Scientist: The target is the PEP-utilizing enzyme from Campylobacter jejuni, possibly just one domain of it: CNAVEIFYFYNHSIIPNFITQKSITAFTAKENDKDLEGKIVLIYAADPGYDYLFTKNIAGLITCYGGANSHMAIRASELGMPAVIGVGEENFEKYLKAKKINIECESEQIFCL

The starting binder is this nanobody, numbered sequentially along its chain: QVQLQESGGGLVQAGGSLRLSCAASGNIYRVVLMGWYRQAPGKEREFVASISSRGTIKYADSVKGRFTISRDNAKNTVYLQMNSLKPEDTAVYYCAVIVLFDPSGEDARKYWGQGTQVTVSS

A model of the two together, with the target as the first chain:
Amino acid sequence: CNAVEIFYFYNHSIIPNFITQKSITAFTAKENDKDLEGKIVLIYAADPGYDYLFTKNIAGLITCYGGANSHMAIRASELGMPAVIGVGEENFEKYLKAKKINIECESEQIFCL
Amino acid sequence: QVQLQESGGGLVQAGGSLRLSCAASGNIYRVVLMGWYRQAPGKEREFVASISSRGTIKYADSVKGRFTISRDNAKNTVYLQMNSLKPEDTAVYYCAVIVLFDPSGEDARKYWGQGTQVTVSS
């Protein structure tokens, strides 16, 4: 490889992983909010310690970091829950400010409402 | 793999101040979120404050205006300055961090400290 290809090979883009083909619109919540039911919950990491969220009847999940093989991605897929794993810090910080979010998994788009 | 060292707890009279510290060490690429939680006897753990690597700060309503969170990224250390302490602030305070192990963030993980006791006497 030449130096340009080596440099490109080490530059990483944030590539979100959309889980399911579903579309959902809901109010957002952070992990520490009292009422999570029916909400799109925003967490920084796709860490197994967040498995309890799947017992709270949440509408969907967005994570700042994580990959397609993360625990939360696998669990969301098994449950048919719309999720977006690994949106990156820049996007995640925008979503934290939104009251409502629309996740369009089939088209791989997120809209802040 | 990742170790959290908490310090700064203790006994203080109401109206007093304490400063908690928590340093993260180990095989860490970057600490993306640092925060504090607390748990009083017989109660659920509750969120106190957090600060992201981008500087976004959040406080629980019960501590706004009295507590200040800050971080030192060079030392991977988070601080909680607790002023105007009240007896209801008595709890074990836990540091929590979210850590990346490489630039991809695929295996990002949350770690908890062992806790430090804060006791506010009336």

Colleague: All structures here are computer models, and the effects on binding are predicted from them rather than measured.

Scientist: Claim: V32F/T56N is predicted to bind better than the starting design. Agree or disagree?

Colleague: Disagree; it comes out far worse, with no reliable binding pose. The binder's Val32, in CDR1, rests against target Tyr65, and its Thr56, in CDR2, hydrogen-bonds to target Glu93. A bulky ring could crowd the first contact and asparagine could misalign the second, but their effects can't be separated.

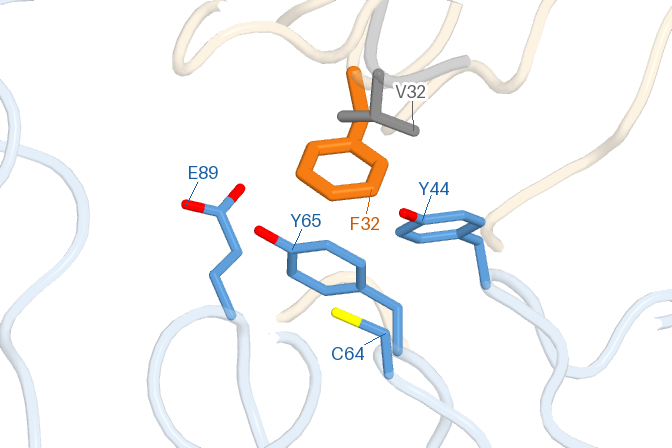
V32F near target Tyr44, Tyr65 and Glu89, with the old side chain gray, the new one orange and target residues blue. Throughout, dashed lines are the polar contacts of just the one model drawn; only those that persist from model to model count as bonds in the text.

Scientist: Any predicted binding penalty from L100W/A108H, both in CDR3?

Colleague: Yes, a large one, and the model cannot settle on a complex. The binder's Leu100 lies against target Tyr65, while its Ala108 grazes target Ala45, Asp47 and Tyr65. Both replacements are larger, so crowding at either site is plausible.

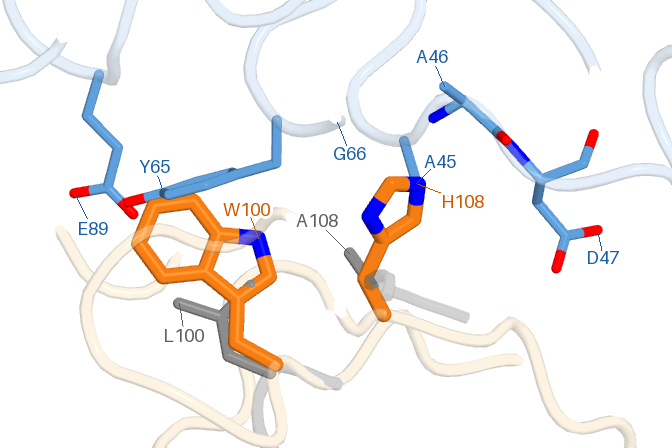
L100W/A108H laid onto the earlier design's pose, near target Ala45, Asp47 and Tyr65.

Scientist: Is A108F a predicted upgrade?

Colleague: No, a steep downgrade, again without a trustworthy pose. This substitution stands alone, which suggests that the alanine's light contact reflects a tight space with no room for a ring.

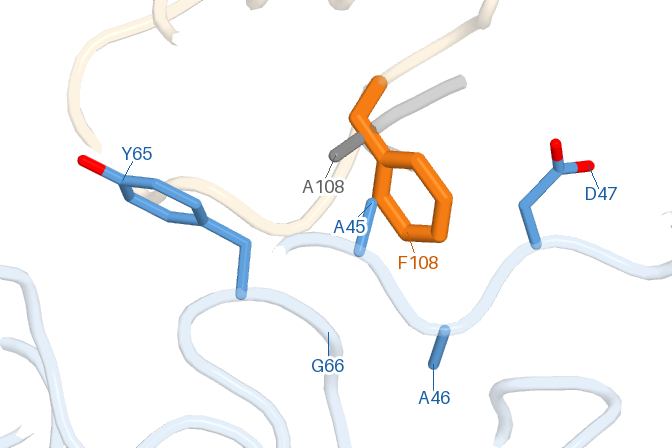
A108F near target Ala45, Asp47 and Tyr65.

Scientist: Is modelled binding enhanced by G105E/K110F, also in CDR3?

Colleague: No, greatly diminished, with no dependable pose. In the starting design, binder Gly105 makes a backbone-to-backbone hydrogen bond with target Gly66, and binder Lys110 forms a salt bridge with target Glu31. Adding a side chain to the glycine or removing the lysine's charge could each do harm.

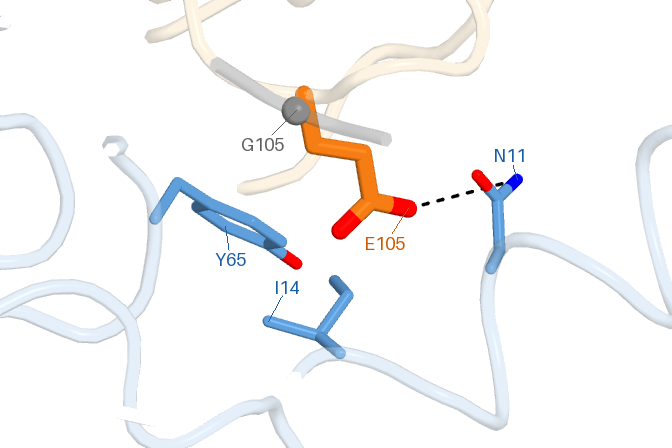
G105E near target Asn11, Ile14 and Tyr65.

Scientist: True or false: L100I weakens predicted binding.

Colleague: False; it becomes far stronger, and this variant is now the current lead. Isoleucine still contacts target Tyr65, but its earlier branch point may seat the loop differently. Binder Val32 and Ser52 now reach target Tyr44, and binder Glu106 gains a backbone hydrogen bond with target Gly67. The salt bridge from binder Arg109 to target Asp47 is lost.

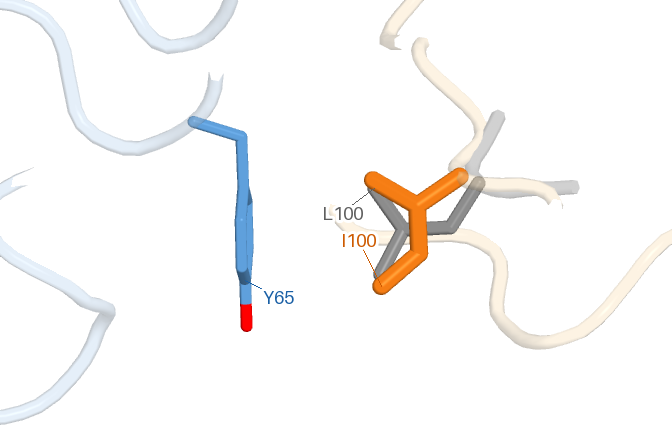
L100I beside target Tyr65.

Scientist: Claim: I98T, in CDR3, improves on the current lead's predicted binding. Agree or disagree?

Colleague: Agree, it binds better in the model, so it joins L100I in the current lead. The isoleucine touches target Tyr44 and Ala45, whereas threonine keeps only Tyr44. A smaller, more polar branched residue may fit more comfortably, though the contacts alone don't explain the gain.

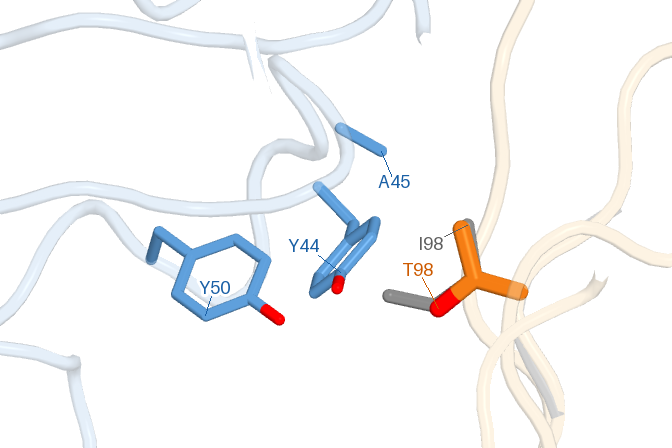
I98T near target Tyr44, Ala45 and Tyr50.

Scientist: Does G105A carry a computed binding penalty?

Colleague: Yes, a heavy one, and no convincing pose emerges. Only a methyl group is added. The backbone bond to target Gly66 probably requires a close approach or a loop shape that glycine best allows, which would also fit the G105E/K110F result.

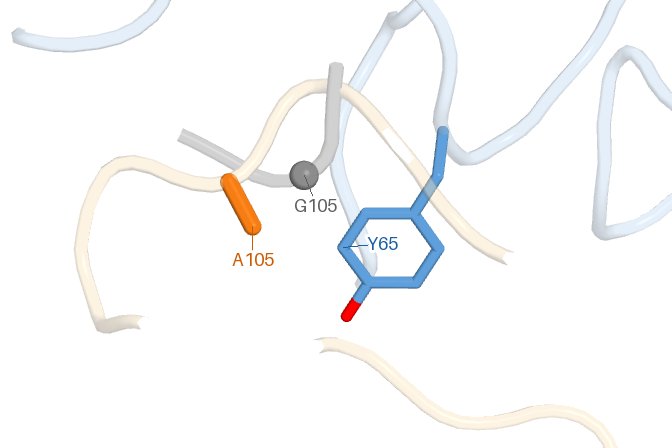
G105A beside target Tyr65.

Scientist: Would K110P be an upgrade in the predictions?

Colleague: No, a major downgrade, leaving the pose uncertain. In the current lead, binder Lys110 pairs with target Glu31 and also hydrogen-bonds through its backbone to target Asp47. Proline has neither a charge nor a backbone NH, and it restricts the loop, so it could disrupt both interactions.

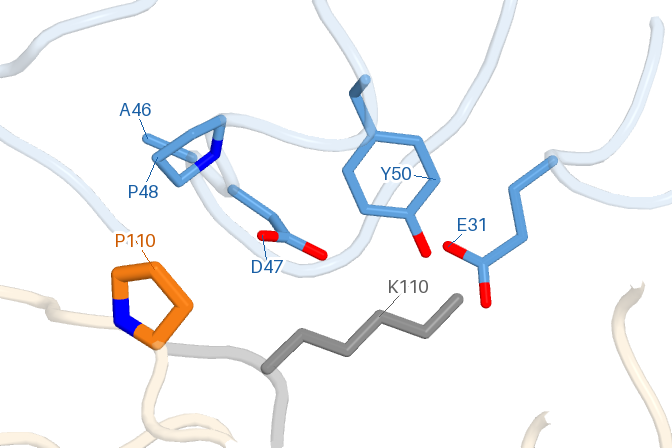
K110P near target Glu31, Asp47 and Tyr50.

Scientist: Does E106Y/A108F enhance predicted binding?

Colleague: No, it diminishes it sharply, and the model finds no credible placement. Binder Glu106 lies along target Gly67, and binder Ala108 now nestles against target Ala45 and Tyr65. A108F was already damaging by itself in the starting design, so this says little about tyrosine at 106.

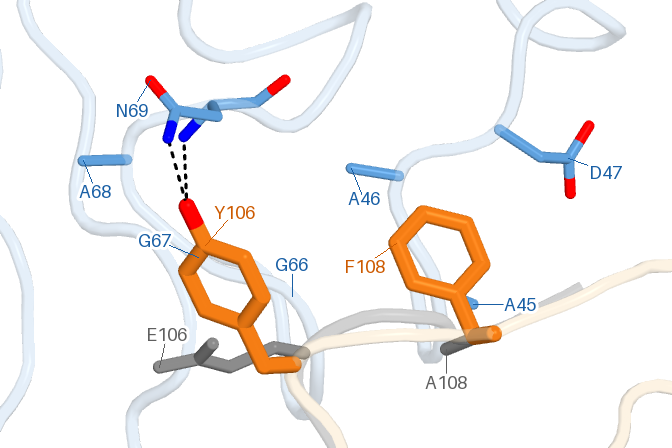
E106Y/A108F near target Ala45, Asp47, Gly66 and Gly67.

Scientist: True or false: S52T, in CDR2, is expected to make a weaker binder.

Colleague: True, much weaker. The serine touches target Tyr44 and hydrogen-bonds to target Glu93, and threonine keeps only the Tyr44 contact. Binder Thr56 also loses its bond to Glu93, and binder Val32 loses contact with target Tyr44 and Glu89. The extra methyl seems to unsettle the whole neighborhood.

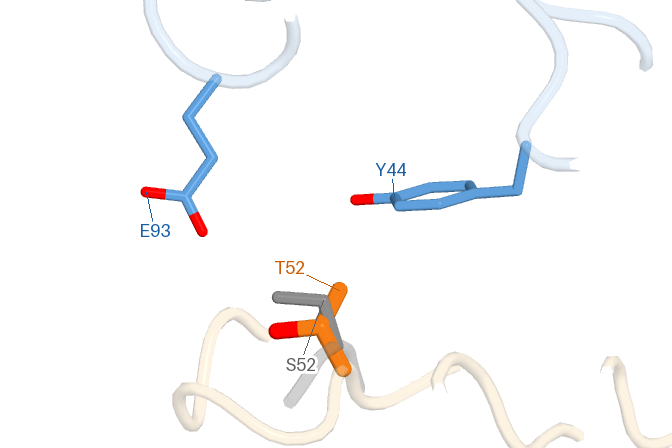
S52T near target Tyr44 and Glu93.

Scientist: Claim: E106S/K110Q beats the current lead in predicted binding. Agree or disagree?

Colleague: Disagree; it is worse. The backbone bonds to target Gly67 and Asp47 survive. However, binder Ser106 no longer lies snugly against Gly67, and neutral Gln110 cannot form the salt bridge with target Glu31. Either loss could contribute.

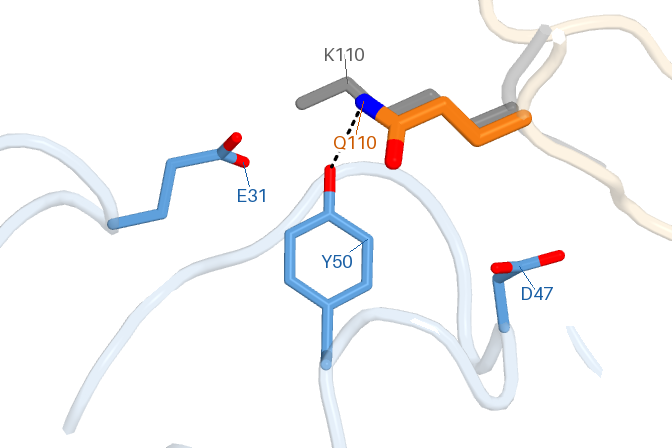
K110Q near target Glu31, Asp47 and Tyr50.

Scientist: Is there a predicted penalty for R54L, in CDR2?

Colleague: None, and no bonus either, so the current lead stands. The arginine lies against target Glu89 and Glu93 without a salt bridge, and leucine keeps both contacts. The position appears to supply carbon surface more than charge.

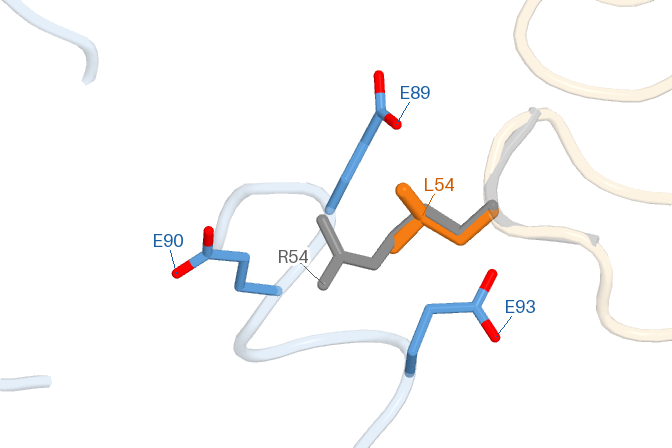
R54L near target Glu89, Glu90 and Glu93.

Scientist: Is D107N, in CDR3, a computed upgrade?

Colleague: No, more of a sidegrade, and it isn't kept. Neither side chain contacts the target consistently. Binder Arg109 regains its salt bridge with target Asp47, and binder Lys110 adds a hydrogen bond to target Tyr50, yet these bring no clear benefit.

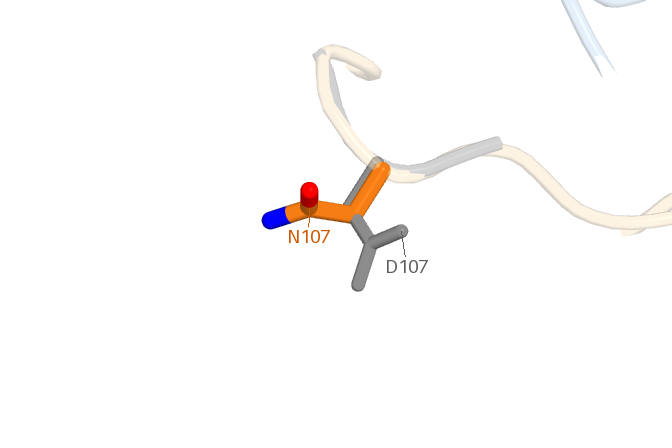
D107N, with no target residue close enough to be drawn.

Scientist: Is predicted binding enhanced by E106M?

Colleague: No, essentially unaltered, so the glutamate stays. Methionine preserves both the backbone bond and the close fit with target Gly67, although binder Lys58 slips away from target Lys30. A long side chain seems to serve at 106 whether or not it is charged.

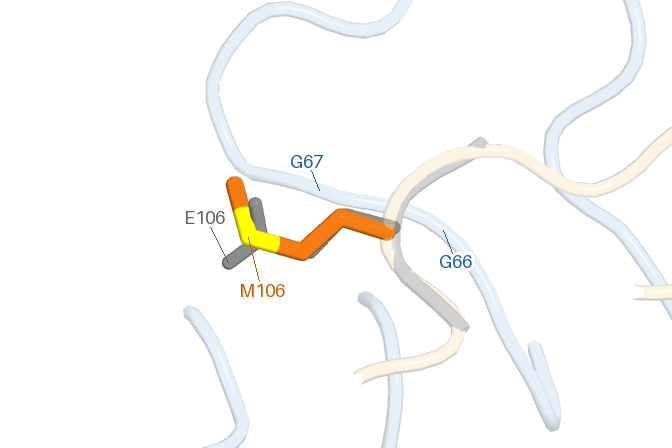
E106M beside target Gly66 and Gly67.

Scientist: True or false: S104T, in CDR3, weakens modelled binding.

Colleague: False; it barely shifts, and the current lead is unchanged. Serine and threonine both only brush target Ile14 and Tyr65. At this fringe of the interface, a methyl group apparently has room but little to gain.

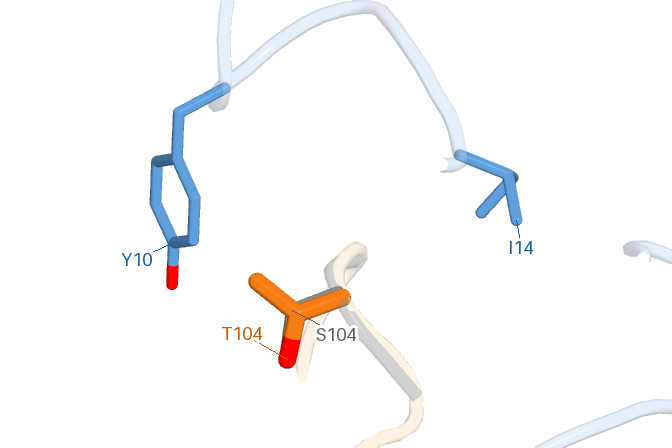
S104T near target Tyr10 and Ile14.

Scientist: Claim: K110H gives a better predicted binder than the current lead. Agree or disagree?

Colleague: Disagree; it is far worse. Histidine keeps the backbone bond to target Asp47 but, being shorter and mostly neutral, loses the salt bridge to target Glu31. Every replacement tried here removes that charge. Since the glutamine variant suffers less, the ring may also fit poorly.

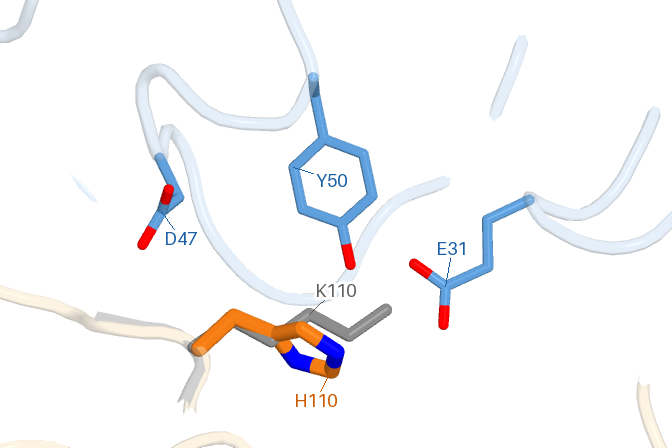
K110H near target Glu31, Asp47 and Tyr50.

Scientist: Any expected penalty from S53T, in CDR2?

Colleague: Yes, a penalty. The serine hydrogen-bonds to target Glu89, whereas threonine scarcely reaches it, and binder Lys58 loses contact with target Lys30. As at 52, branching probably makes the hydroxyl harder to aim.

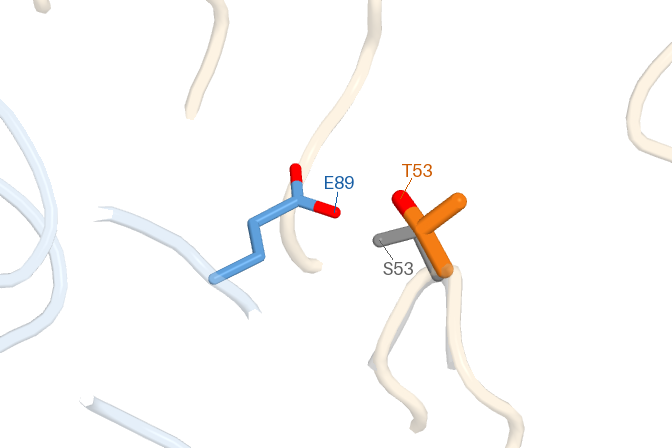
S53T beside target Glu89.

Scientist: Do the predictions make R54N/P103M an upgrade?

Colleague: No, a downgrade. Binder Asn54 retains contact with target Glu93 but loses Glu89. In CDR3, methionine only skims target Ile14, as the proline does, and binder Arg109 again pairs with target Asp47. The shorter reach at 54 or the loss of proline's rigidity could be responsible.

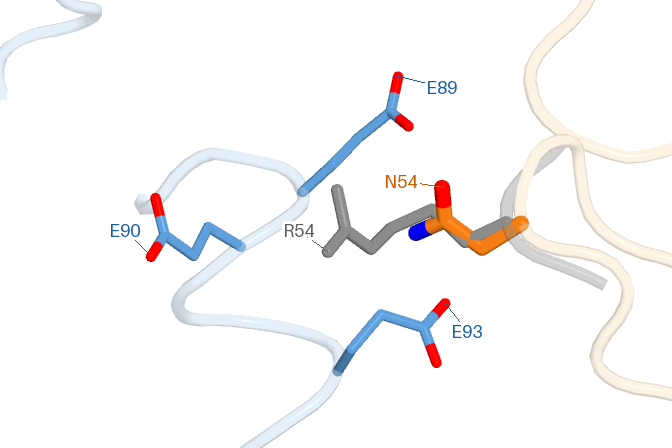
R54N near target Glu89, Glu90 and Glu93.

Scientist: Does R54L/K58N, both in CDR2, enhance computed binding?

Colleague: Yes, enhanced, and it becomes the current lead. Binder Leu54 keeps the contacts with target Glu89 and Glu93. Binder Lys58 has a salt bridge with target Asp33 but also sits against target Lys30, a like charge. Asparagine trades these for a hydrogen bond to Lys30, and the salt bridge from binder Arg109 to target Asp47 returns. Because R54L alone is neutral, K58N probably drives the gain, perhaps by relieving repulsion, though it is never tried alone.

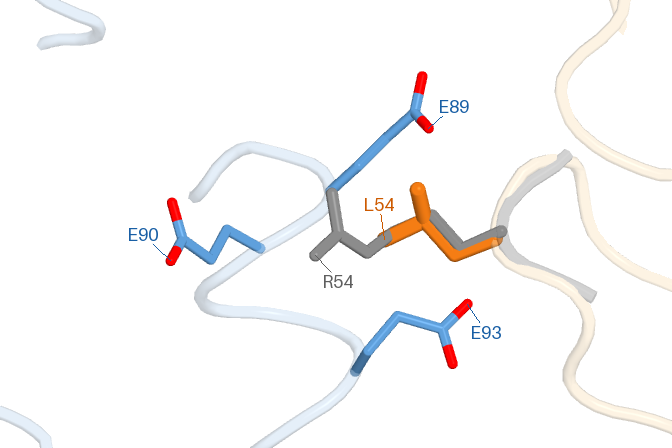
R54L near target Glu89, Glu90 and Glu93.

Scientist: Which design is best overall?

Colleague: That one, carrying R54L/K58N/I98T/L100I. It is predicted to bind far better than the start, with a confidently modelled interface. Its sequence is: QVQLQESGGGLVQAGGSLRLSCAASGNIYRVVLMGWYRQAPGKEREFVASISSLGTINYADSVKGRFTISRDNAKNTVYLQMNSLKPEDTAVYYCAVTVIFDPSGEDARKYWGQGTQVTVSS

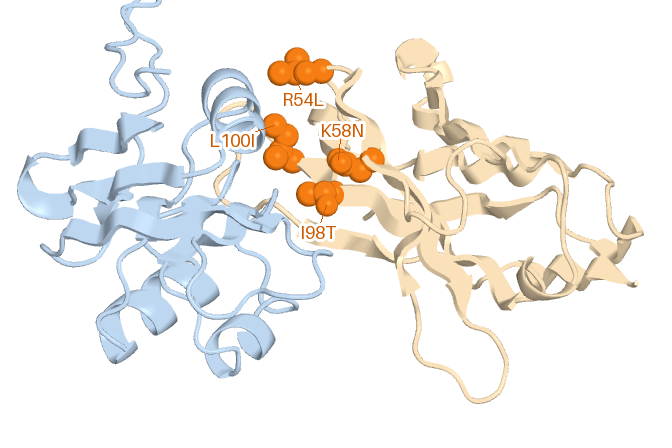
The final complex, with the target pale blue, the binder pale orange and the side chains that differ from the start as orange spheres.

Scientist: So what does this target want from a binder?

Colleague: The predictions favor compact side chains around the target's Tyr44 and Tyr65: the binder's Val32, Thr98, Ile100 and Ala108. They favor a CDR3 backbone running close to target Gly66 and Gly67, with glycine at 105 and perhaps a long side chain at 106.

Around that center, they favor binder Lys110 for target Glu31, and unbranched serines at 52 and 53 for target Glu93 and Glu89, supported by binder Thr56. Binder position 54 accepts leucine or arginine, and 58 seems to prefer a neutral hydrogen-bonding partner for target Lys30. Binder Arg30 also pairs with target Glu89, Leu33 meets target Tyr44, and framework Tyr37 and Phe47 meet target Asn32, though none of these is varied.

The changes to avoid in the binder are a ring at 108, a side chain at 105, branching at 52 or 53, and losing the lysine at 110. Variants with aromatics at 32 or 100 also fare badly, though only in combinations. Conservative changes at 104 and 107 make little predicted difference.